The target is the ribosomal protein bS18-alanine N-acetyltransferase from Pseudomonadota, an enzyme that acetylates the N-terminal alanine of ribosomal protein bS18; the sequence shown may be one domain of it. The binder is a nanobody.

Target sequence: MSAQLQESPRIRRMVPSDLDAVVTIEREVFLFPWTPGNFSDSLDAGYHCLVLEQDGYIFGYGVMTIGAEEAHLLTLSIAPESQGKGWGEKLLRHFIEIAREQLALTMFLDVRVSNHVAARLYERLGFRQIGKRKDYYPAMGGREDSLVMELVL

Starting binder sequence: QVQLQESGGGLVQAGGSLRLSCAASGTSLIIPDMGWYRQAPGKERELVASINIKGFTRYADSVKGRFTISRDNAKNTVYLQMNSLKPEDTAVYYCAVGTDFSRPFGDEPDYWGQGTQVTVSS

This is the structural model for those sequences.
Amino acid sequence: MSAQLQESPRIRRMVPSDLDAVVTIEREVFLFPWTPGNFSDSLDAGYHCLVLEQDGYIFGYGVMTIGAEEAHLLTLSIAPESQGKGWGEKLLRHFIEIAREQLALTMFLDVRVSNHVAARLYERLGFRQIGKRKDYYPAMGGREDSLVMELVL
Amino acid sequence: QVQLQESGGGLVQAGGSLRLSCAASGTSLIIPDMGWYRQAPGKERELVASINIKGFTRYADSVKGRFTISRDNAKNTVYLQMNSLKPEDTAVYYCAVGTDFSRPFGDEPDYWGQGTQVTVSS
């Protein structure tokens, strides 16, 4: 006797063999993408590197590090064709749960000041703005400030 | 308490190269920002290069294209590869880190190394 498993997206640990797919999405989503080296360094450092997968296809990922009771969400992305369907929020909630399980007291992230959509999502999840970092992000013709946001866990 | 240990300074001929490294120890803190400053005799300390935990870099205009900053997060170590060195690069180079994610790096780093001398002869 076996249960019928409907194929549904799952969140799992990123492994080195995922990097080609991850970098492909990264280059589609960001004007100034992380390099393959940034992702492999994160894996080597023992960061929480996760992927969203369905049918063997990766369509989302994120990277978080935790130290001294602080969590830092470094990147969180959903492939363009899968955006607008709540997957970013689902992946983010999963990272929040990991941070709580690891006894972090707060979670930080940076977001471009122009990225109002992401900022509103973060505010819905309880993040609040605690500062700005001048010229944090590269941008066309210059640099862009980041909004620094914090979630008390 | 973060402790910073620089290495890699020295004397080099103009046009040469040096690689500085700086390891941060004594903490389990995430180090969001790492960078290099320099101070030549009689001058103010100036930012040379910085790198954040996301890998985004900044450079002083005077070193762009010649210097490359990088970090190894597993080792809490920052590197400065200095190529095409000029006599005006002569200075004491200081490693610095920011440990407070809520404050900007660049204005007031939280911790400083003791410095390493770089001397570029013509």

The site spans strands, loops and a helix edge. It offers greasy surface (I66, L74, F108), aromatic rings (W34, Y47, Y136, Y137) and positive charge (R133, R143). The binder meets it with CDR1 (including I30 and D33), CDR2 (including K54 and F56), CDR3 (including F101) and two framework residues, N73 and A74. Numbering runs sequentially along each chain.

Structures and binding effects alike are computed by a predictive model, not measured. Each step is compared with the current lead, which at first is the starting binder.

### Step 1: CDR2 and CDR3

Is the variant carrying G55D and F105Y a weaker or stronger partner for the target?

Result: Far weaker, by prediction, so the current lead stays. Yet the modelled contacts grow. G55 only grazes the target's N38, while D55 hydrogen-bonds to it; F105 just reaches R133, while Y105 rests against R133, D135 and Y136. The contacts do not explain the drop.

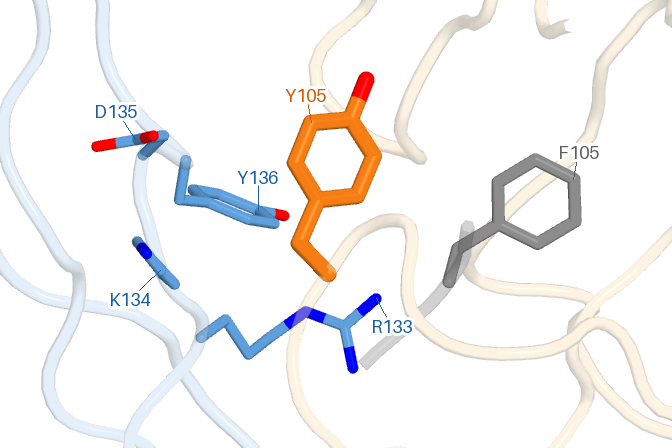
Close-up of F105Y, with the old side chain gray, the new one orange and the target's R133, K134, D135 and Y136 blue. Here and below, any dashes link polar atoms that lie close in one sampled model; the description keeps to bonds found in a majority of the models.

### Step 2: two CDR2 positions

Would K54I with F56Y likely compromise the hold of the binder on the target?

Result: Yes, the predicted hold is weaker, and the current lead stays. K54 hydrogen-bonds to the target's Y137 and to the backbones of L74 and D110, and its own backbone bonds to W34. I54 keeps only nonpolar contact, with W34, L74 and Y136. Y56 stays against Y137 and P138 and adds a bond to F32's backbone. A likely reason is that isoleucine's side chain cannot hydrogen-bond.

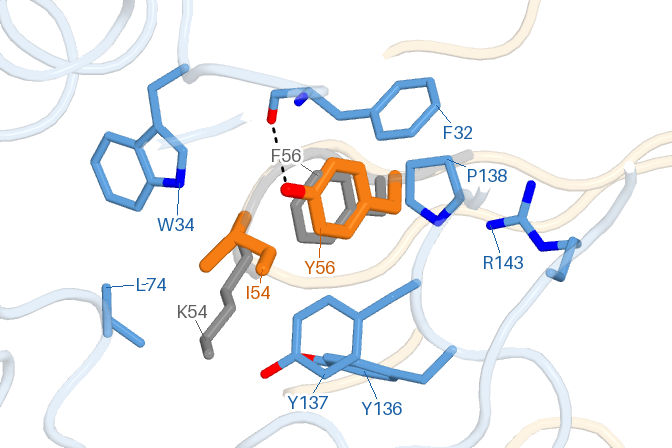
Close-up of K54I and F56Y near the target's W34, L74, Y136, Y137 and P138.

### Step 3: all three CDRs

I only have budget for variants that improve binding. Does S28G, K54Y, F56R and F101L together qualify?

Result: It doesn't; predicted binding falls sharply, and the current lead stays. The model places none of the new side chains reliably, so only the old contacts can be read: K54's hydrogen bonds, F56 against the target's Y137 and P138, F101 against H72 and F108, and S28 brushing G67 and A68. Perhaps F56R hurts by replacing an aromatic ring with a charged chain.

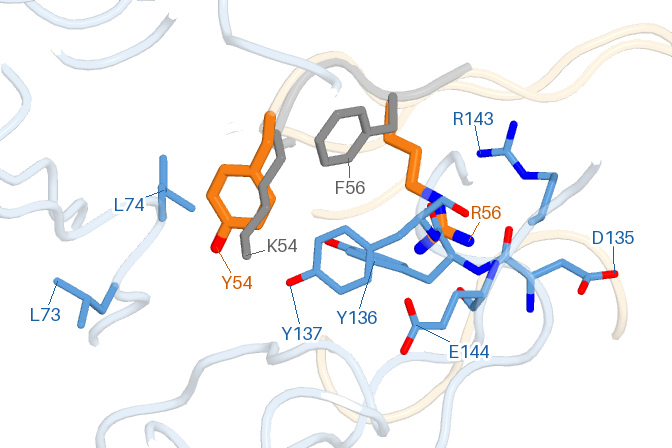
Close-up of K54Y and F56R, the variant laid onto the earlier design's pose, near the target's L74, Y136 and Y137.

### Step 4: CDR1 and CDR3

Is the variant with L29V and F101L a weaker or stronger partner?

Result: Far weaker, it is predicted, and the current lead stays. L29 sits against the target's A68, and the shorter V29 makes only glancing contact there. L101 keeps F101's neighbors, H72 and F108, and gains a backbone hydrogen bond to R133. Less greasy contact at 29 may contribute, but it hardly accounts for so large a drop.

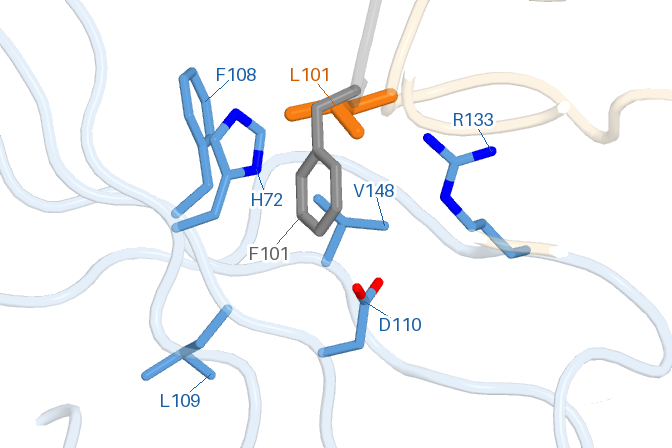
Close-up of F101L near the target's H72, F108, R133 and V148.

### Step 5: CDR2 and CDR3

Would N52K, F56L, F101G and S102N likely compromise the binder's hold?

Result: Yes, severely, according to the prediction; the current lead stays. Before the changes, N52 touches the target's Y136, F56 covers Y137 and P138, F101 meets H72 and F108, and S102 grazes I130. No replacement has a trustworthy position. One plausible cost is the aromatic ring lost in F56L, beside Y137.

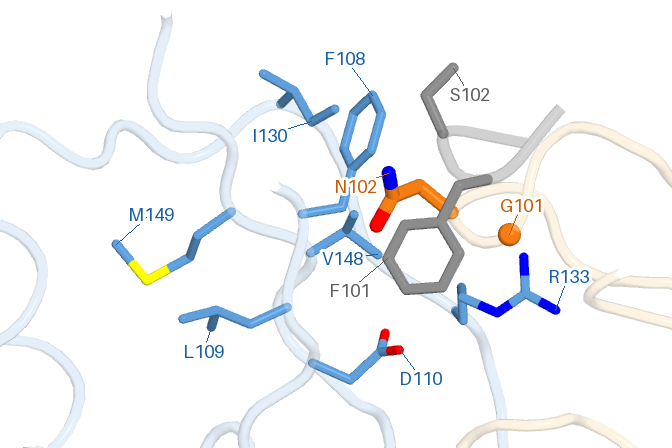
Close-up of F101G and S102N, the variant laid onto the earlier design's pose, near the target's F108, I130, R133 and V148.

### Step 6: CDR1 and CDR3

With budget only for improvements, do I30F, P32V, D33P and P104D qualify as a set?

Result: They don't; predicted binding drops far below the current lead, which stays. I30 lies on the target's T65, I66 and G67, and D33 forms a salt bridge with R133. P32 has no steady contact, and P104 just meets K132 and R133. The new poses are unreliable, but D33P probably costs the salt bridge, since proline has no charge.

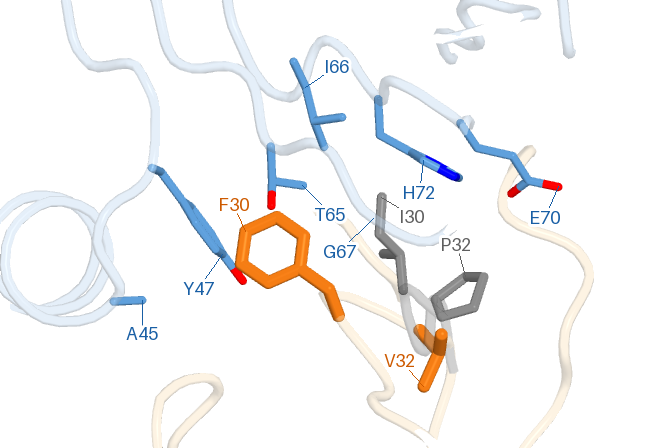
Close-up of I30F and P32V, the variant laid onto the earlier design's pose, near the target's Y47, T65, I66 and G67.

### Step 7: CDR1 and CDR3

Is the variant with L29M, I30H, F101W and S102M a weaker or stronger partner?

Result: Far weaker, the model predicts, and the current lead stays. M29 keeps the target's A68, and M102 gains I130. W101 gives up F108 but hydrogen-bonds to H72 and, through its backbone, to R133. H30 leaves I66 and G67 for Y47 and a hydrogen bond to T65. Putting a polar side chain where isoleucine met greasy surface may be part of the cost.

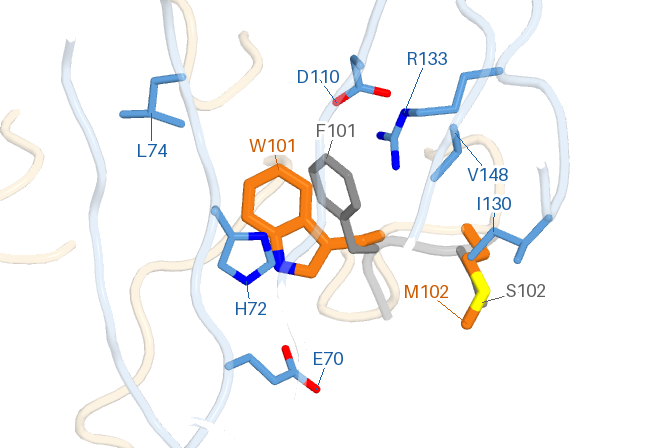
Close-up of F101W and S102M near the target's H72, I130, R133 and V148.

### Step 8: CDR2 and CDR3

Would T57I with F105N likely compromise the hold?

Result: Yes, the computed hold is far weaker, so the current lead stays. T57's backbone hydrogen-bonds to the target's R143, and F105 only skims R133. Neither new residue is placed with confidence, so the contacts leave the loss unexplained.

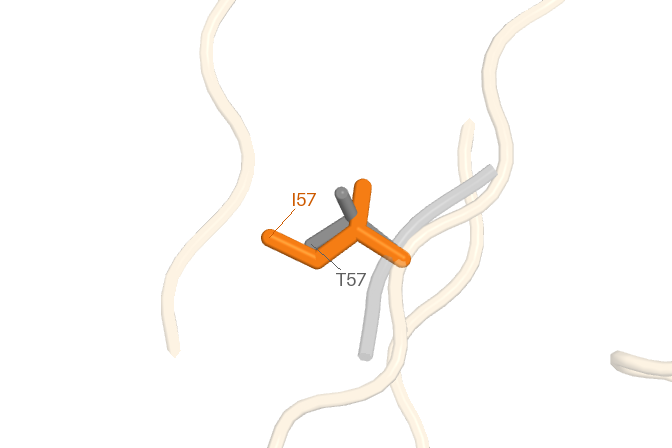
Close-up of T57I, the variant laid onto the earlier design's pose, with no target residue close enough to be drawn.

### Step 9: CDR2 and CDR3

Only improvements can be funded. Does R58H with F101Y qualify?

Result: It doesn't; binding is predicted to go far down, and the current lead stays. R58 lightly touches the target's K134, D135 and R143, whereas H58 has no steady contact. Y101 keeps H72 but exchanges F108 for V148. Histidine is mostly uncharged at neutral pH, so losing positive charge near D135 may matter.

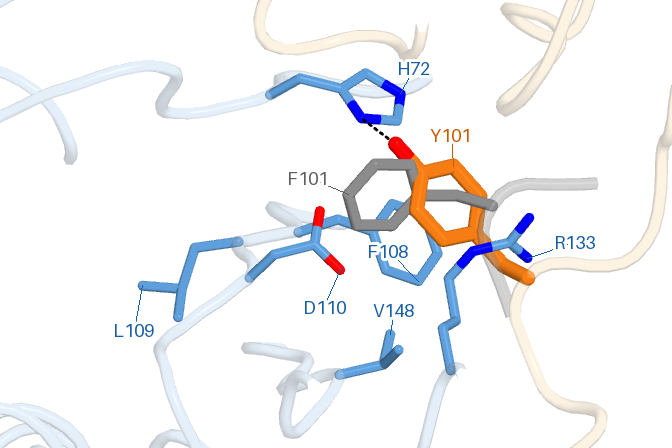
Close-up of F101Y near the target's H72, F108, R133 and V148.

### Step 10: CDR1 and CDR2

Is the variant with I30V, P32R, K54R and G55A a weaker or stronger partner?

Result: Far weaker, by prediction; the current lead stays. I30 covers the target's T65, I66 and G67, K54 supplies its group of hydrogen bonds, G55 skirts N38, and P32 has no steady contact. The new contacts cannot be read with confidence. The smaller V30 may cover less greasy surface, but the four changes cannot be separated.

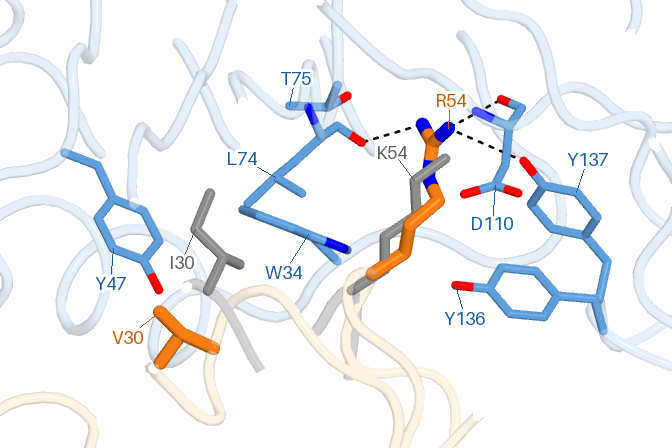
Close-up of K54R and I30V near the target's W34, Y47, L74, Y136 and Y137.

### Step 11: neighbors in CDR1

Would S28I with L29V likely compromise the hold?

Result: Unlikely; the predicted hold stays about the same, and the current lead is kept. S28 lightly touches the target's G67 and A68, while I28 shares a backbone-to-backbone hydrogen bond with A68. V29 still rests on A68, as L29 does. This largely preserved contact fits the flat result.

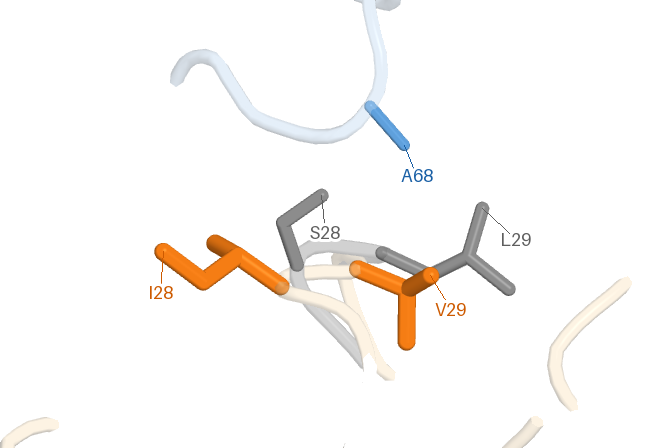
Close-up of S28I and L29V near the target's A68.

### Step 12: two CDR2 positions

I can pay only for better binding. Does N52A with F56Y qualify?

Result: It qualifies; predicted binding goes up, and this variant becomes the current lead. A52 still touches the target's Y136. Y56 holds F56's place on Y137 and P138 and reaches Y136 too, although K54 loses its bond to D110's backbone. Tyrosine keeps the aromatic ring, which may suit this aromatic patch, but the pair shares the credit.

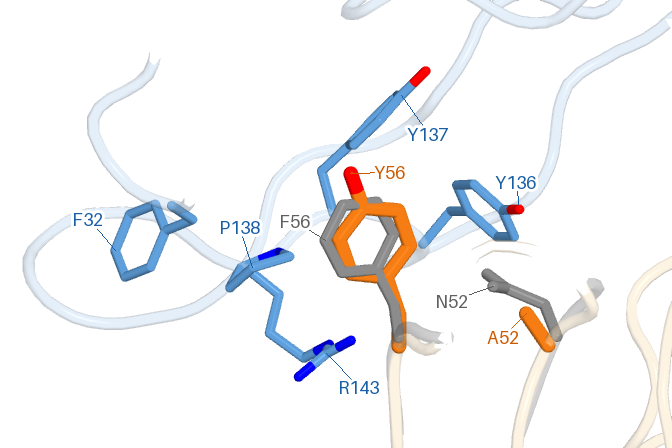
Close-up of F56Y and N52A near the target's Y136, Y137 and P138.

### Step 13: all three CDRs

Is the variant with P32I, R58K, F101P and P104D a weaker or stronger partner?

Result: Stronger, it is predicted, and it becomes the current lead. I32 adds only marginal contact with the target's H72 and R133. K58 keeps R58's contact with D135 and its hydrogen bonds to the backbones of K134 and D135. P101 retains F108 but loses H72, V148 and a backbone bond to R133. D104 gains R133 and K134, where P104 only grazed K132 and K134. Its negative charge probably suits those positive residues, though no change is isolated.

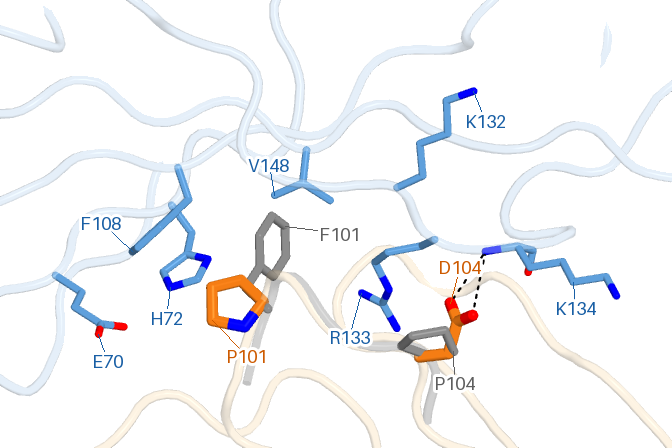
Close-up of F101P and P104D near the target's H72, F108, R133, K134 and V148.

### Step 14: neighbors in CDR2

Would I53S with K54R likely compromise the hold?

Result: Yes, the predicted loss is large, and the current lead stays. I53 sits on the target's L74, which S53 scarcely meets. R54 keeps most of K54's contacts, including hydrogen bonds to W34, L74 and Y137. Placing polar serine by greasy L74 is a plausible cost.

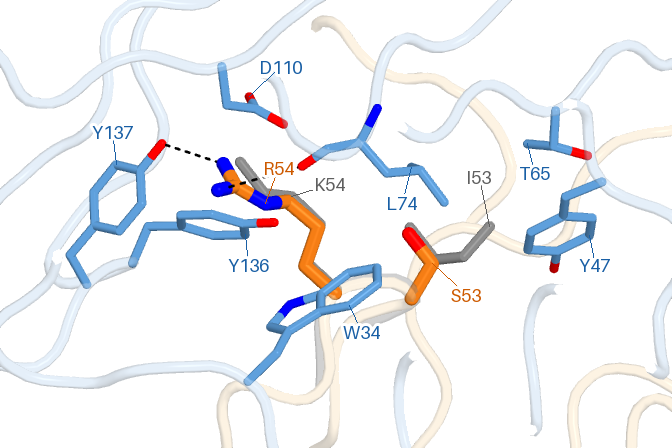
Close-up of K54R and I53S near the target's W34, L74, Y136 and Y137.

### Step 15: CDR2 and CDR3

Given a budget for improvements alone, do G55K, Y56G, S102L and R103K qualify together?

Result: They don't; predicted binding goes down, and the current lead stays. K55 gains the target's N38 and a salt bridge with D41, and L102 adds G131 and V148 to I130. K103, like R103, only grazes R133. But G56 loses Y136, Y137 and P138, and K54 and D104 each lose some contact. The missing aromatic ring may outweigh the gains.

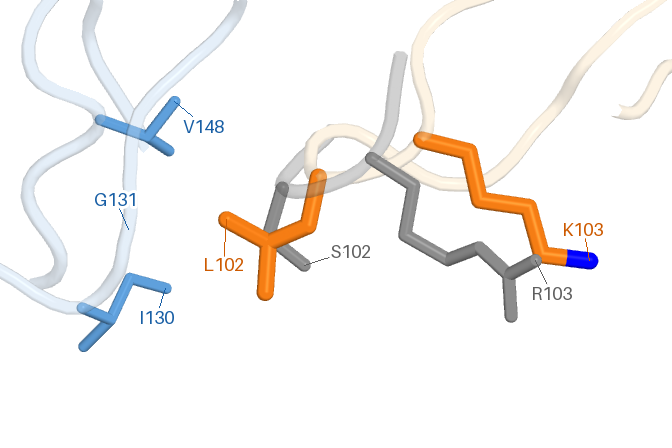
Close-up of S102L and R103K near the target's I130, G131 and V148.

### Step 16: CDR1 and CDR3

Is the variant with S28R, P101K, S102H and R103L a weaker or stronger partner?

Result: Far weaker, in the model's estimate; the current lead stays. R28 loses S28's backbone bond to the target's A68. K101 leaves F108, H102 leaves I130, and L103 makes no steady contact. The unchanged D104 also loses R133 and K134, and D100 now lies near E70. Lost pairing of opposite charges at D104 may contribute.

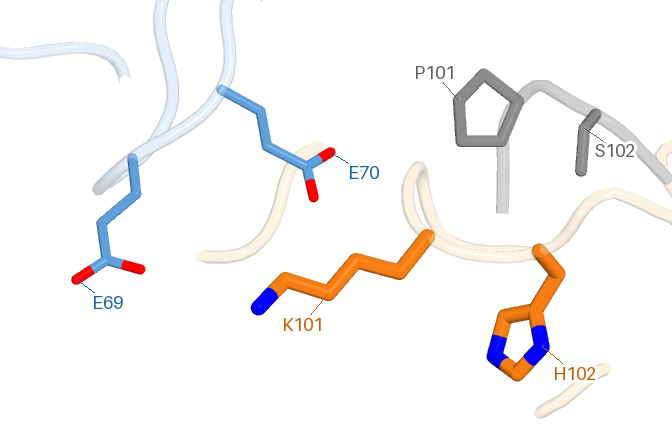
Close-up of P101K and S102H, the old binder laid onto the new pose, near the target's E69 and E70.

### Step 17: CDR1 and CDR2

Would D33N with Y56G likely compromise the hold?

Result: Yes, very probably; the predicted hold is far weaker, and the current lead stays. N33 only brushes the target's R133, where D33 makes a salt bridge, and G56 loses Y136, Y137 and P138. K58 and D104 also lose contacts, while P101 gains a backbone bond to R133. Neutral asparagine cannot form that salt bridge, a likely part of the loss.

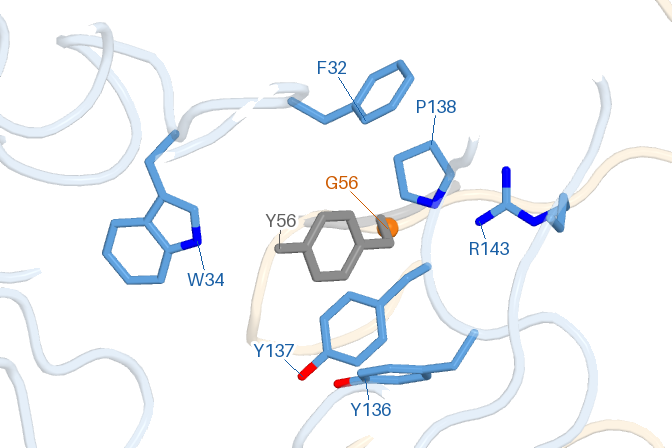
Close-up of Y56G near the target's W34, Y136, Y137 and P138.

### What this target wants

The best design overall is the lead from step 13, predicted to bind far more strongly than the starting binder: QVQLQESGGGLVQAGGSLRLSCAASGTSLIIIDMGWYRQAPGKERELVASIAIKGYTKYADSVKGRFTISRDNAKNTVYLQMNSLKPEDTAVYYCAVGTDPSRDFGDEPDYWGQGTQVTVSS

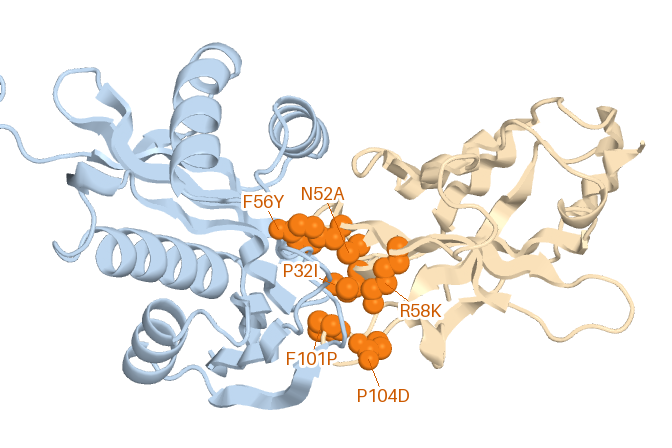
The whole final complex, target pale blue and binder pale orange, with side chains that differ from the start as orange spheres.

The predictions favor an aromatic residue at binder position 56, against the target's Y136, Y137 and P138. Tyrosine is in the best design, while arginine, leucine and glycine appear only in weaker variants. They also favor lysine at 54, which combines hydrogen bonds with contact along L74 and Y136; every set that replaces it does worse, though always alongside other changes.

In CDR1, aspartate at 33 suits the target's R133, and isoleucine at 30 suits the surface around I66. Isoleucine at 53 likewise suits L74. Position 58 seems to want positive charge, since lysine works and histidine accompanies a loss. Aspartate at 104 suits R133 and K134 in the best design, although it also appears in one failed set.

Position 101 calls for caution. Proline belongs to the best design, while leucine, glycine, tryptophan, tyrosine and lysine all sit in weaker sets, so neither size nor aromaticity gives a simple rule.

What to avoid, on these predictions, is removing the ring at 56, neutralizing 33, or putting polar side chains at 30 or 53. New contacts alone are a poor guide: steps 1 and 15 gain some and still lose. Because most changes arrive in groups, these lessons are leanings, not proofs.